# Side-chain substitutions in a nanobody against DsrE

The starting design was a 124-residue nanobody directed at the sulfur reduction protein DsrE from Pseudomonadota.

Target sequence: MRLCLLINPTDHWQHAVKYAHQLAMATEDKHQLIGVFFYGTAANIITDSQEQSKWQSLAKTPLYICRTMMDDFKLSDESLEQAFTVIGMAPWIGLMEQADRIVEII

Starting nanobody: QVQLVESGGGLVQAGDSLRLACAASGITIEYVAVGWFRQAPGKEREYIARINFIDGSTYYADSVKGRYTISRDNAKNTAYLQMNSLKPEDTANYYCAADWNGKYLRNEDDVKYWGQGTQVTVSS

The two are predicted to dock like this:
């Protein structure tokens, strides 16, 4: 099963990102995780090197940060770890169209 | 079911050009990383080219840089490898490869889907 995770927090972004990390780890061996998208305030992971380091265990999983949110929040990707890639909405929608399931984490 | 089907291989003379095609089904080639590998007789498979879908950036191995060009036609769901100024040492089985991580197709371990290969033979 092809799976996408859409991280779109409604409260403290760190809680949604922590939960998403646990879910990704639990599903990695059972499903094909074709993308994890850090949307909304989850884009603030750019500023959190400790949280980025936790995601290194999923380095072969495609980890995508929303360019629009990065620009809107004036975030810099200068220190962003190589496991993460900044992308726009059009490529993300194209990935979601190929997924069997999309799990939104709020 | 994902399939990558290579075509366009054959026997050519040194100095000739050849274009390989990789027709994809079961995935949308626009939203995957696409690469080409080759394996000469008795040698390990060599990573030679990649195009990512994030910004369209390309990679070429030094052995082919300046002579090979990777591209894609999203409307035909097909990737291409244009090979110019072919040399006898380019003789190999050429494989199309794809992965969901658009940035990180860098070696065999990153490949999710392989084609079956197409033979290119370059005579002097």
């Amino acid at each position: 099963m092809r799976l996408c995770l859409l991280i779109n927090p409604t409260d403290h972004w760190q809680h949604a990102v922590k939960y998403a990390h646990q879910l990704a780890m639990a599903t990695e061996d059972k499903h094909q995780l074709i993308g994890v998208f850090f949307y909304g305030t989850a884009a603030n992971i750019i500023t959190d090197s400790q949280e980025q380091s936790k995601w290194q265990s999923l380095a072969k999983t495609p980890l995508y940060i929303c360019r629009t949110m990065m620009d809107d929040f004036k975030l810099s990707d200068e220190s962003l770890e190589q496991a993460f890639t900044v992308i726009g909405m059009a490529p993300w929608i194209g990935l979601m169209e190929q997924a069997d399931r999309i799990v939104e984490i709020i | 079911q994902v399939q990558l089907v290579e075509s366009g291989g054959g026997l050519v003379q040194a100095g000739d050009s050849l274009r390989l095609a990789c027709a994809a089904s079961g995935i949308t080639i626009e939203y995957v990383a696409v690469g080409w590998f080759r394996q000469a007789p008795g040698k390990e498979r060599e990573y030679i080219a990649r195009i990512n879908f994030i910004d369209g950036s390309t990679y070429y191995a030094d052995s082919v840089k300046g002579r090979y060009t990777i591209s894609r036609d999203n409307a035909k769901n097909t990737a291409y490898l244009q090979m110019n100024s072919l040399k006898p040492e380019d003789t190999a089985n050429y494989y199309c490869a794809a992965d969901w991580n658009g940035k990180y197709l860098r070696n065999e371990d990153d490949v999710k889907y392989w084609g079956q290969g197409t033979q290119v033979t370059v005579s002097s």

The binder's CDR3 supplied most of the interface. Its Trp100 lay against target Arg2, Gln32, Ile34, Leu95 and Gln98, while other parts of the loop reached target Lys60, Pro62 and Tyr64. From CDR1 and CDR2, Thr28, Tyr31 and Phe53 met the helical target surface between Pro91 and Gln98.

Numbering is sequential along each chain and follows no antibody scheme. All structures and changes in binding were predicted computationally, and none was confirmed by measurement. Each variant added one binder mutation to the incumbent, the best design at that point.

## 1. Asp109Glu

Asp109 in CDR3 formed a backbone hydrogen bond with target Lys60. When glutamate was introduced, the predicted verdict was essentially no change, and the starting design stayed. Glu109 only grazed the lysine, suggesting that the bond contributed little.

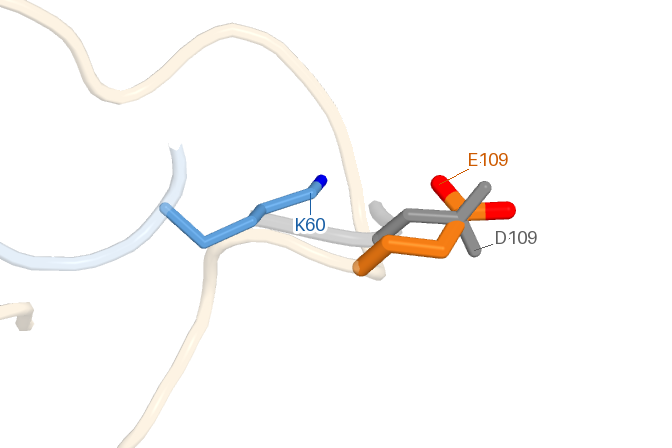
Asp109Glu beside target Lys60, with the old side chain gray, the new one orange and the target blue. In every panel, a dashed line is a polar contact in that particular model; only those that persist from model to model count as bonds in the text.

## 2. Lys112Asp

Lys112 in CDR3 rested against target Gln32. The computed binding call for aspartate was a gain, and the mutation was kept. Asp112 hydrogen-bonded to Gln32, although binder Asn101 left target Pro62. A short hydrogen-bond acceptor probably suited the glutamine amide better than a long, flexible cation.

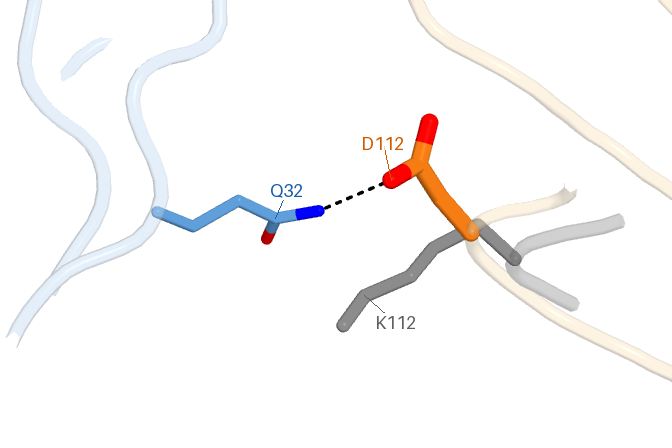
Lys112Asp beside target Gln32.

## 3. Arg106Glu

Arg106 in CDR3 lightly brushed target Ala59. For glutamate, the model expected binding to rise, and this variant became the incumbent. Glu106 made no lasting target contact, but the interface shifted. Binder Thr28 exchanged packing on target Gln98 for a hydrogen bond, and binder Tyr31 moved from target Pro91 to Gln98. Target Tyr64 gained contact with binder Ile54 but lost its bond to the Trp100 backbone. The benefit therefore appeared indirect.

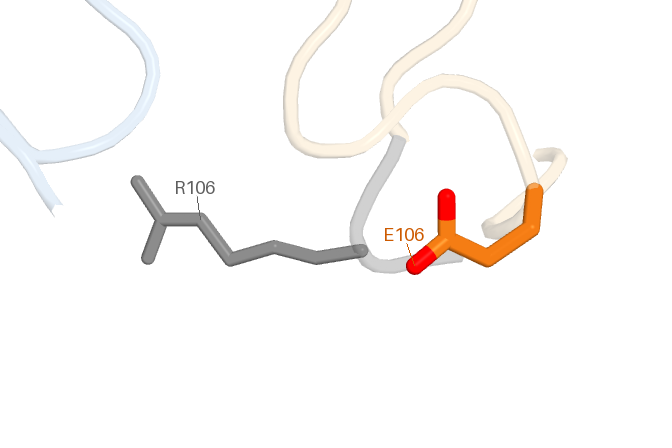
Arg106Glu, with the old binder laid onto the new pose and no target residue near enough to draw.

## 4. Asp99Asn

Asp99 in CDR3 had no persistent contact with DsrE. The model suggested that asparagine enhanced recognition, and it was carried forward with Asp112 and Glu106. Asn99 also stayed clear of the target, while binder Phe53 gained packing against target Leu95, and binder Tyr104 against target Lys60. Removing the charge may have resettled the loop, though no direct contact explained the gain.

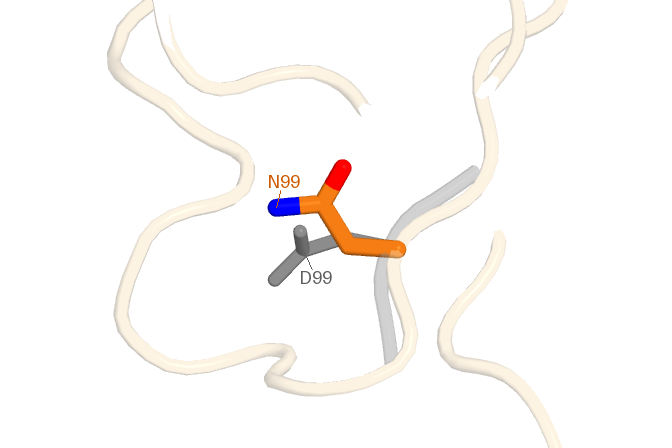
Asp99Asn, with no target residue near enough to draw.

## 5. Thr28Ile

Thr28 in CDR1 hydrogen-bonded to target Gln98. The isoleucine variant was predicted to be a weaker hit than the incumbent and was set aside. Ile28 lay against Gln98 and bonded to it through the backbone, which apparently did not make up for the missing hydroxyl.

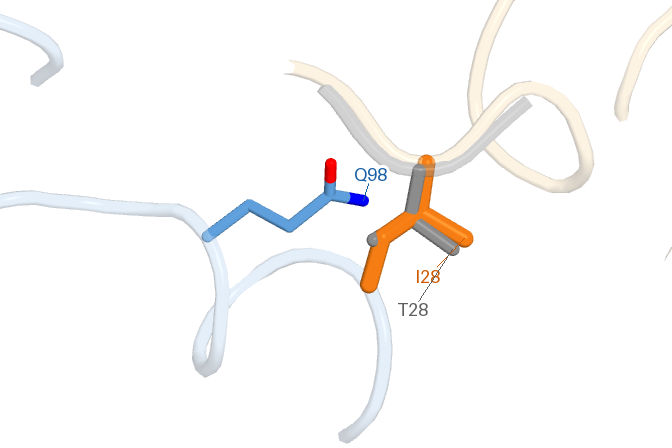
Thr28Ile beside target Gln98.

## 6. Tyr113Lys

Tyr113 in CDR3 hydrogen-bonded to target Gln32. By prediction, the lysine variant bound far worse, and it was dropped. It could not be placed reliably on DsrE. Lysine can donate hydrogen bonds, so the ring or its positioning of the hydroxyl may have mattered.

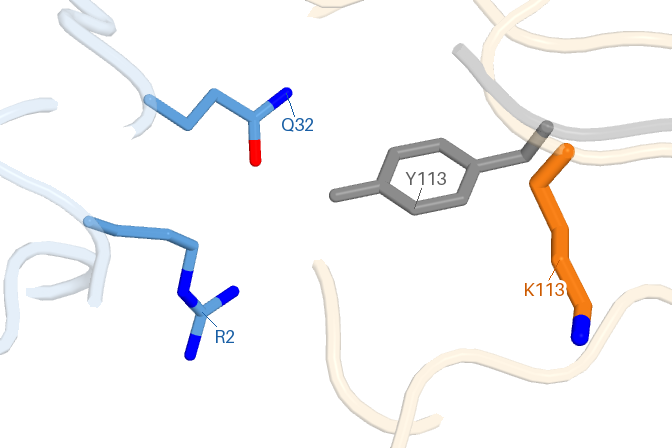
Tyr113Lys with target Arg2 and Gln32.

## 7. Tyr104Thr

Tyr104 in CDR3 lay against target Ala59 and Lys60 and bonded to the Ala59 backbone. With threonine introduced, the modelled verdict was no appreciable change, and the incumbent stood. Thr104 only skimmed both residues, so the tyrosine's contacts with this loop seemed dispensable.

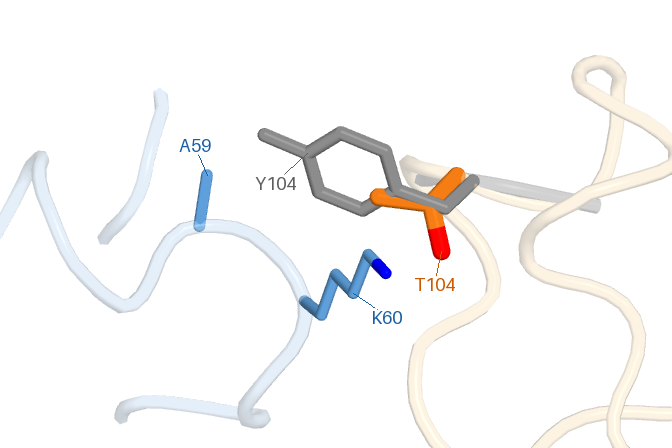
Tyr104Thr beside target Ala59 and Lys60.

## 8. Asn101Tyr

Asn101 in CDR3 hydrogen-bonded to the backbone of target Ala59, Lys60 and Thr61, and touched Pro62. The computed call for tyrosine was a loss, so asparagine stayed. Tyr101 lay along the same loop without those bonds, and binder Phe53, Lys103 and Tyr104 each lost some packing. A compact amide probably matched the exposed backbone better than a bulky ring.

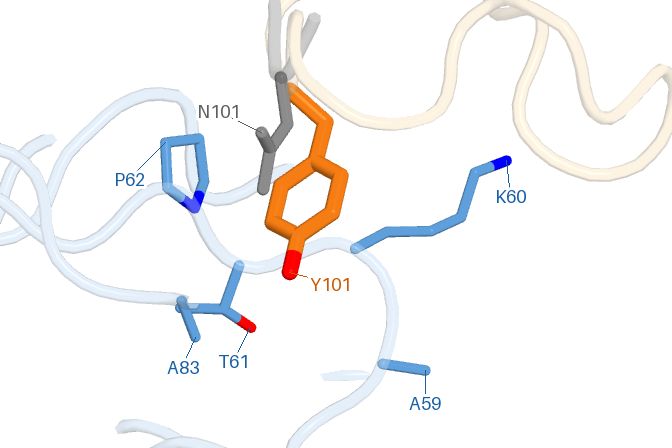
Asn101Tyr with target Ala59, Lys60, Thr61, Pro62 and Ala83.

## 9. Phe53Ser

Phe53 in CDR2 sat against target Pro91 and Leu95. For serine, the model expected binding to fall, and the mutation was discarded. Ser53 made only glancing contact with target Tyr64. Binder Ile54 reached Pro91 instead, but apparently could not replace the ring on this hydrophobic patch.

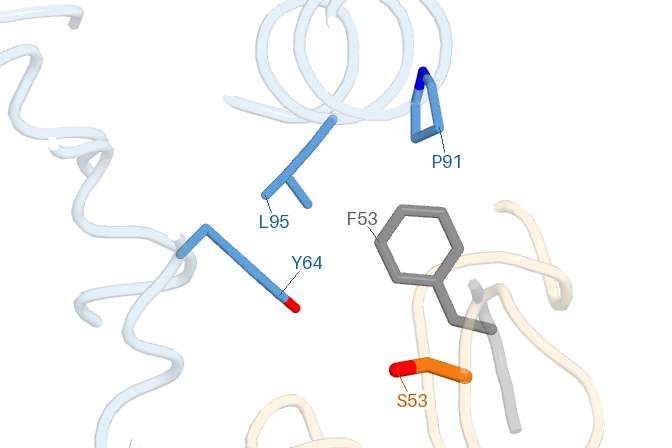
Phe53Ser with target Tyr64, Pro91 and Leu95.

## 10. Trp100Phe

Trp100 in CDR3 nestled among target Arg2, Gln32, Ile34, Leu95 and Gln98. The model suggested that phenylalanine severely hindered recognition, and tryptophan was retained. Phe100 kept these partners except Gln32, but binder Tyr31 lost its packing on Leu95 and Gln98, and binder Thr28 now bonded through its backbone. The larger indole probably both filled the site and supported the seating of CDR1.

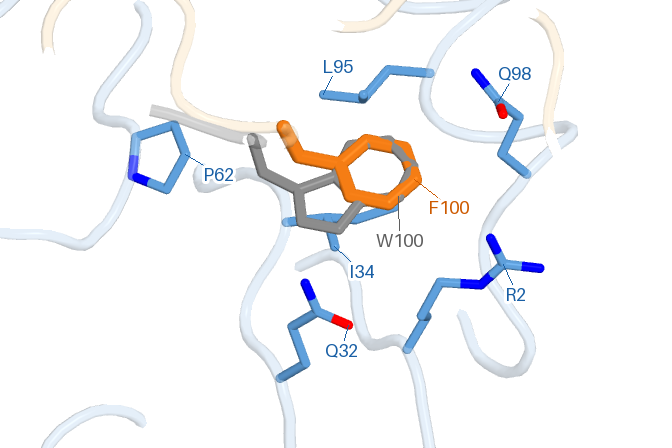
Trp100Phe among target Arg2, Gln32, Ile34, Pro62, Leu95 and Gln98.

## 11. Tyr113Met

Methionine replaced Tyr113, a hydrogen-bond partner of target Gln32. This binder was computed to be a much weaker hit than the incumbent and was rejected. No dependable binding arrangement emerged, suggesting that flexible hydrophobic bulk could not stand in for the phenol.

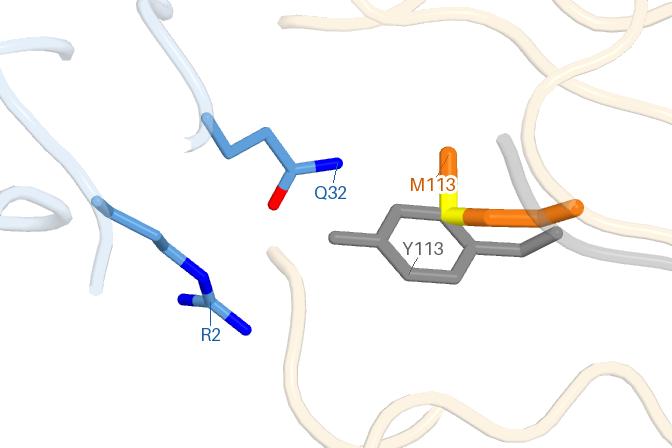
Tyr113Met with target Arg2 and Gln32.

## 12. Asp110Trp

Asp110 in CDR3 lay against target Lys60 and formed a salt bridge with it. The tryptophan variant probably bound worse, according to the model, and was not kept. Trp110 covered target Ala59 and Lys60, but the added surface apparently did not repay the loss of the charge pair and of some packing by binder Phe53 and Tyr104.

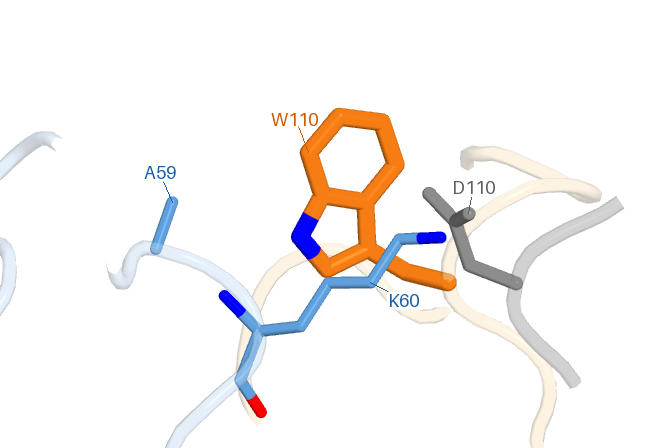
Asp110Trp beside target Ala59 and Lys60.

## 13. Tyr31Ser

Tyr31 in CDR1 covered target Gly94, Leu95 and Gln98. When serine was introduced, the predicted verdict was impairment, and tyrosine stayed. Ser31 scarcely reached these residues, and binder Phe53 lost contact with Leu95. Glycine leaves a shallow space on a helix, which serine was probably too small to fill.

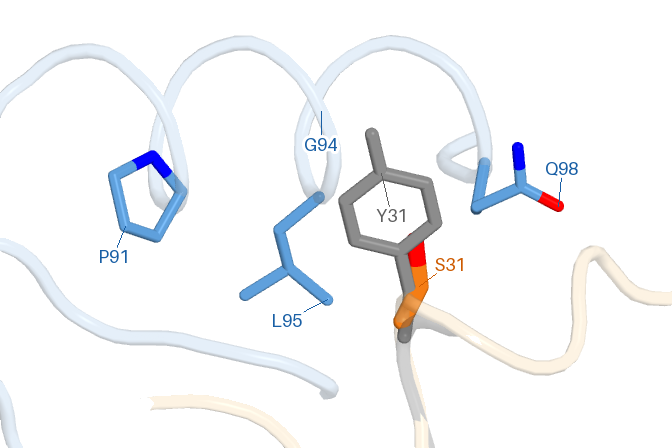
Tyr31Ser with target Pro91, Gly94, Leu95 and Gln98.

## 14. Tyr31Glu

Glutamate replaced the same tyrosine over target Gly94, Leu95 and Gln98. The computed call was a large loss, leaving the incumbent in place. The complex was too uncertain to assign contacts, but a carboxylate would plausibly be disfavored on this largely nonpolar patch near target Glu97.

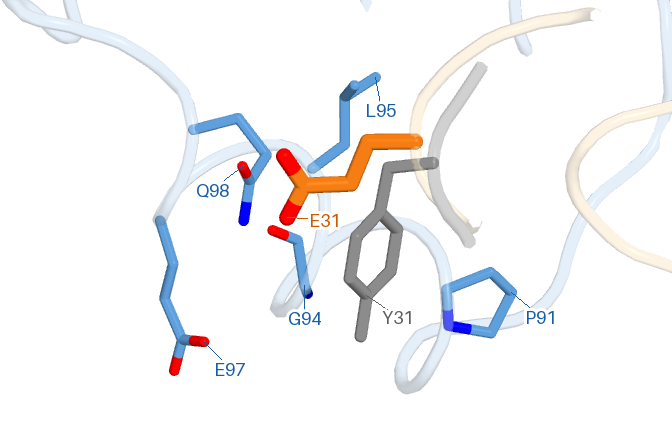
Tyr31Glu laid onto the earlier design's pose, with target Pro91, Gly94, Leu95, Glu97 and Gln98.

## 15. Tyr113Trp

Tryptophan replaced Tyr113, which bonded to target Gln32. The model expected binding to fall, and the variant was set aside. Trp113 hardly met Gln32, which bonded to binder Trp100 instead. The loss was smaller than with lysine or methionine, suggesting that an aromatic ring preserved part of tyrosine's role.

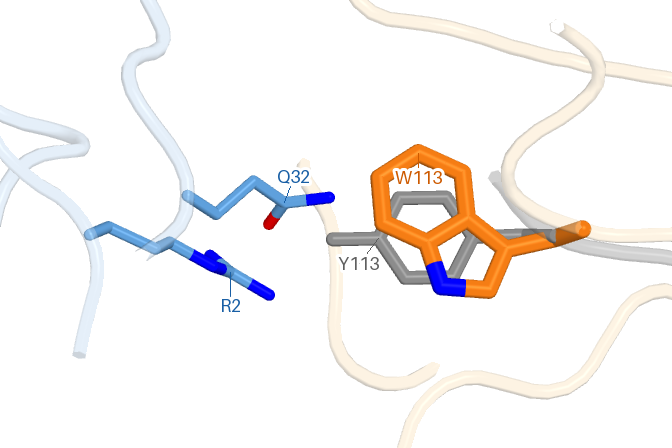
Tyr113Trp with target Arg2 and Gln32.

## 16. Phe53Val

Valine replaced Phe53, whose ring met target Pro91 and Leu95. The model suggested that this hindered recognition, and phenylalanine remained. Like serine, Val53 merely brushed target Tyr64 while binder Ile54 took up Pro91. Hydrophobicity without the ring's reach seemed insufficient.

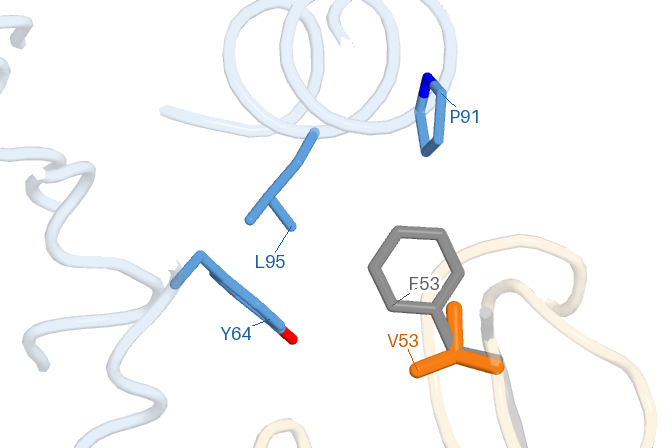
Phe53Val with target Tyr64, Pro91 and Leu95.

## 17. Tyr31Ile

Isoleucine replaced Tyr31 against target Gly94, Leu95 and Gln98. The resulting binder was a far weaker predicted hit than the incumbent and was discarded. It had no trustworthy placement on DsrE. Since serine had cost less, a branched side chain may have fitted this helix less easily than either a flat ring or a small residue.

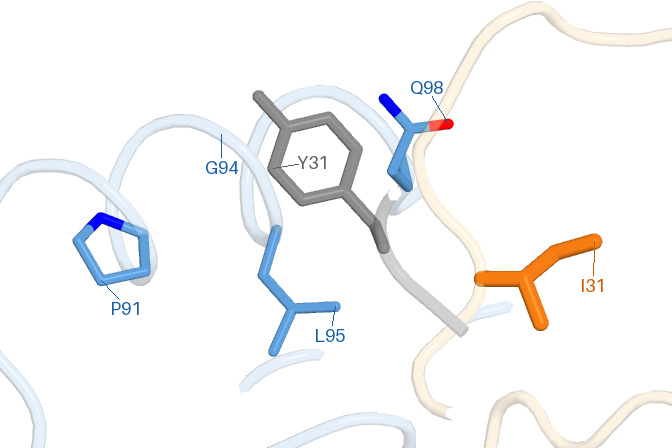
Tyr31Ile laid onto the earlier design's pose, with target Pro91, Gly94, Leu95 and Gln98.

## 18. Asp112Gln

Asp112, adopted earlier, hydrogen-bonded to target Gln32. The glutamine variant was predicted to bind about equally, so aspartate stayed. Gln112 only grazed Gln32, which gained a bond to binder Trp100. That bond may have compensated, or the earlier gain may have owed more to removing lysine than to adding aspartate.

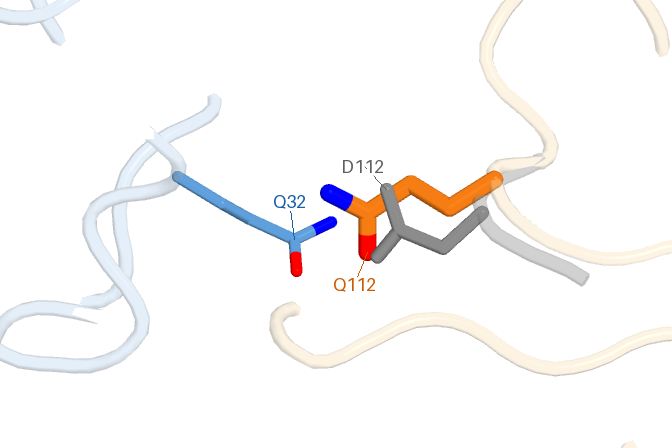
Asp112Gln beside target Gln32.

## 19. Phe53Tyr

Tyrosine added a hydroxyl to the Phe53 ring that rested on target Pro91 and Leu95. The modelled verdict was impairment, and the incumbent was unchanged. Tyr53 held no stable target contact, and binder Ile54 again moved onto Pro91. The extra length or polarity probably kept the ring off this patch.

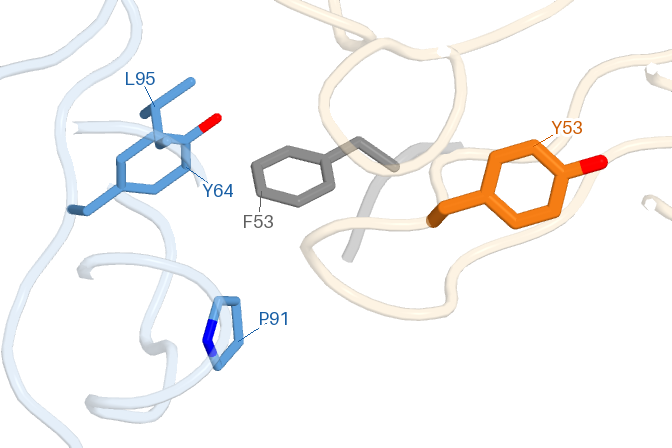
Phe53Tyr with target Tyr64, Pro91 and Leu95.

## The final design and the preferences of DsrE

The best design combined Lys112Asp, Arg106Glu and Asp99Asn. It was predicted to bind far better than the starting nanobody, with a confidently modelled interface.

Final sequence: QVQLVESGGGLVQAGDSLRLACAASGITIEYVAVGWFRQAPGKEREYIARINFIDGSTYYADSVKGRYTISRDNAKNTAYLQMNSLKPEDTANYYCAANWNGKYLENEDDVDYWGQGTQVTVSS

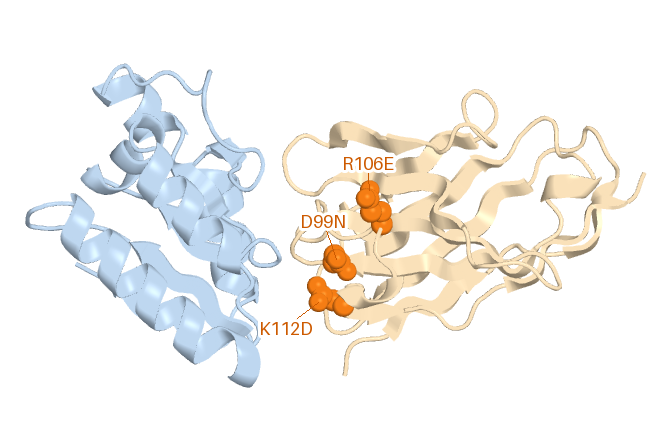
The final complex, with the target pale blue, the binder pale orange and the side chains that differ from the start as orange spheres.

The predictions favored an interface carried by specific binder aromatics: Trp100 between target Gln32 and the helix, Tyr31 over target Gly94, Phe53 on target Pro91 and Leu95, and Tyr113 bonded to target Gln32. Around them, they favored short polar side chains, with Thr28 for target Gln98, Asn101 for the backbone of target Ala59 to Thr61, and Asp110 for the charge of target Lys60.

Elsewhere in CDR3, the model preferred Asn99 and Glu106, neither in steady contact with the target, and aspartate or glutamine at 112. It tolerated the substitutions tried at 104 and 109. It argued against shrinking the key aromatics or even exchanging one ring for another, most strongly at 31, 100 and 113, and against trading the polar contacts at 28, 101 and 110 for hydrophobic bulk.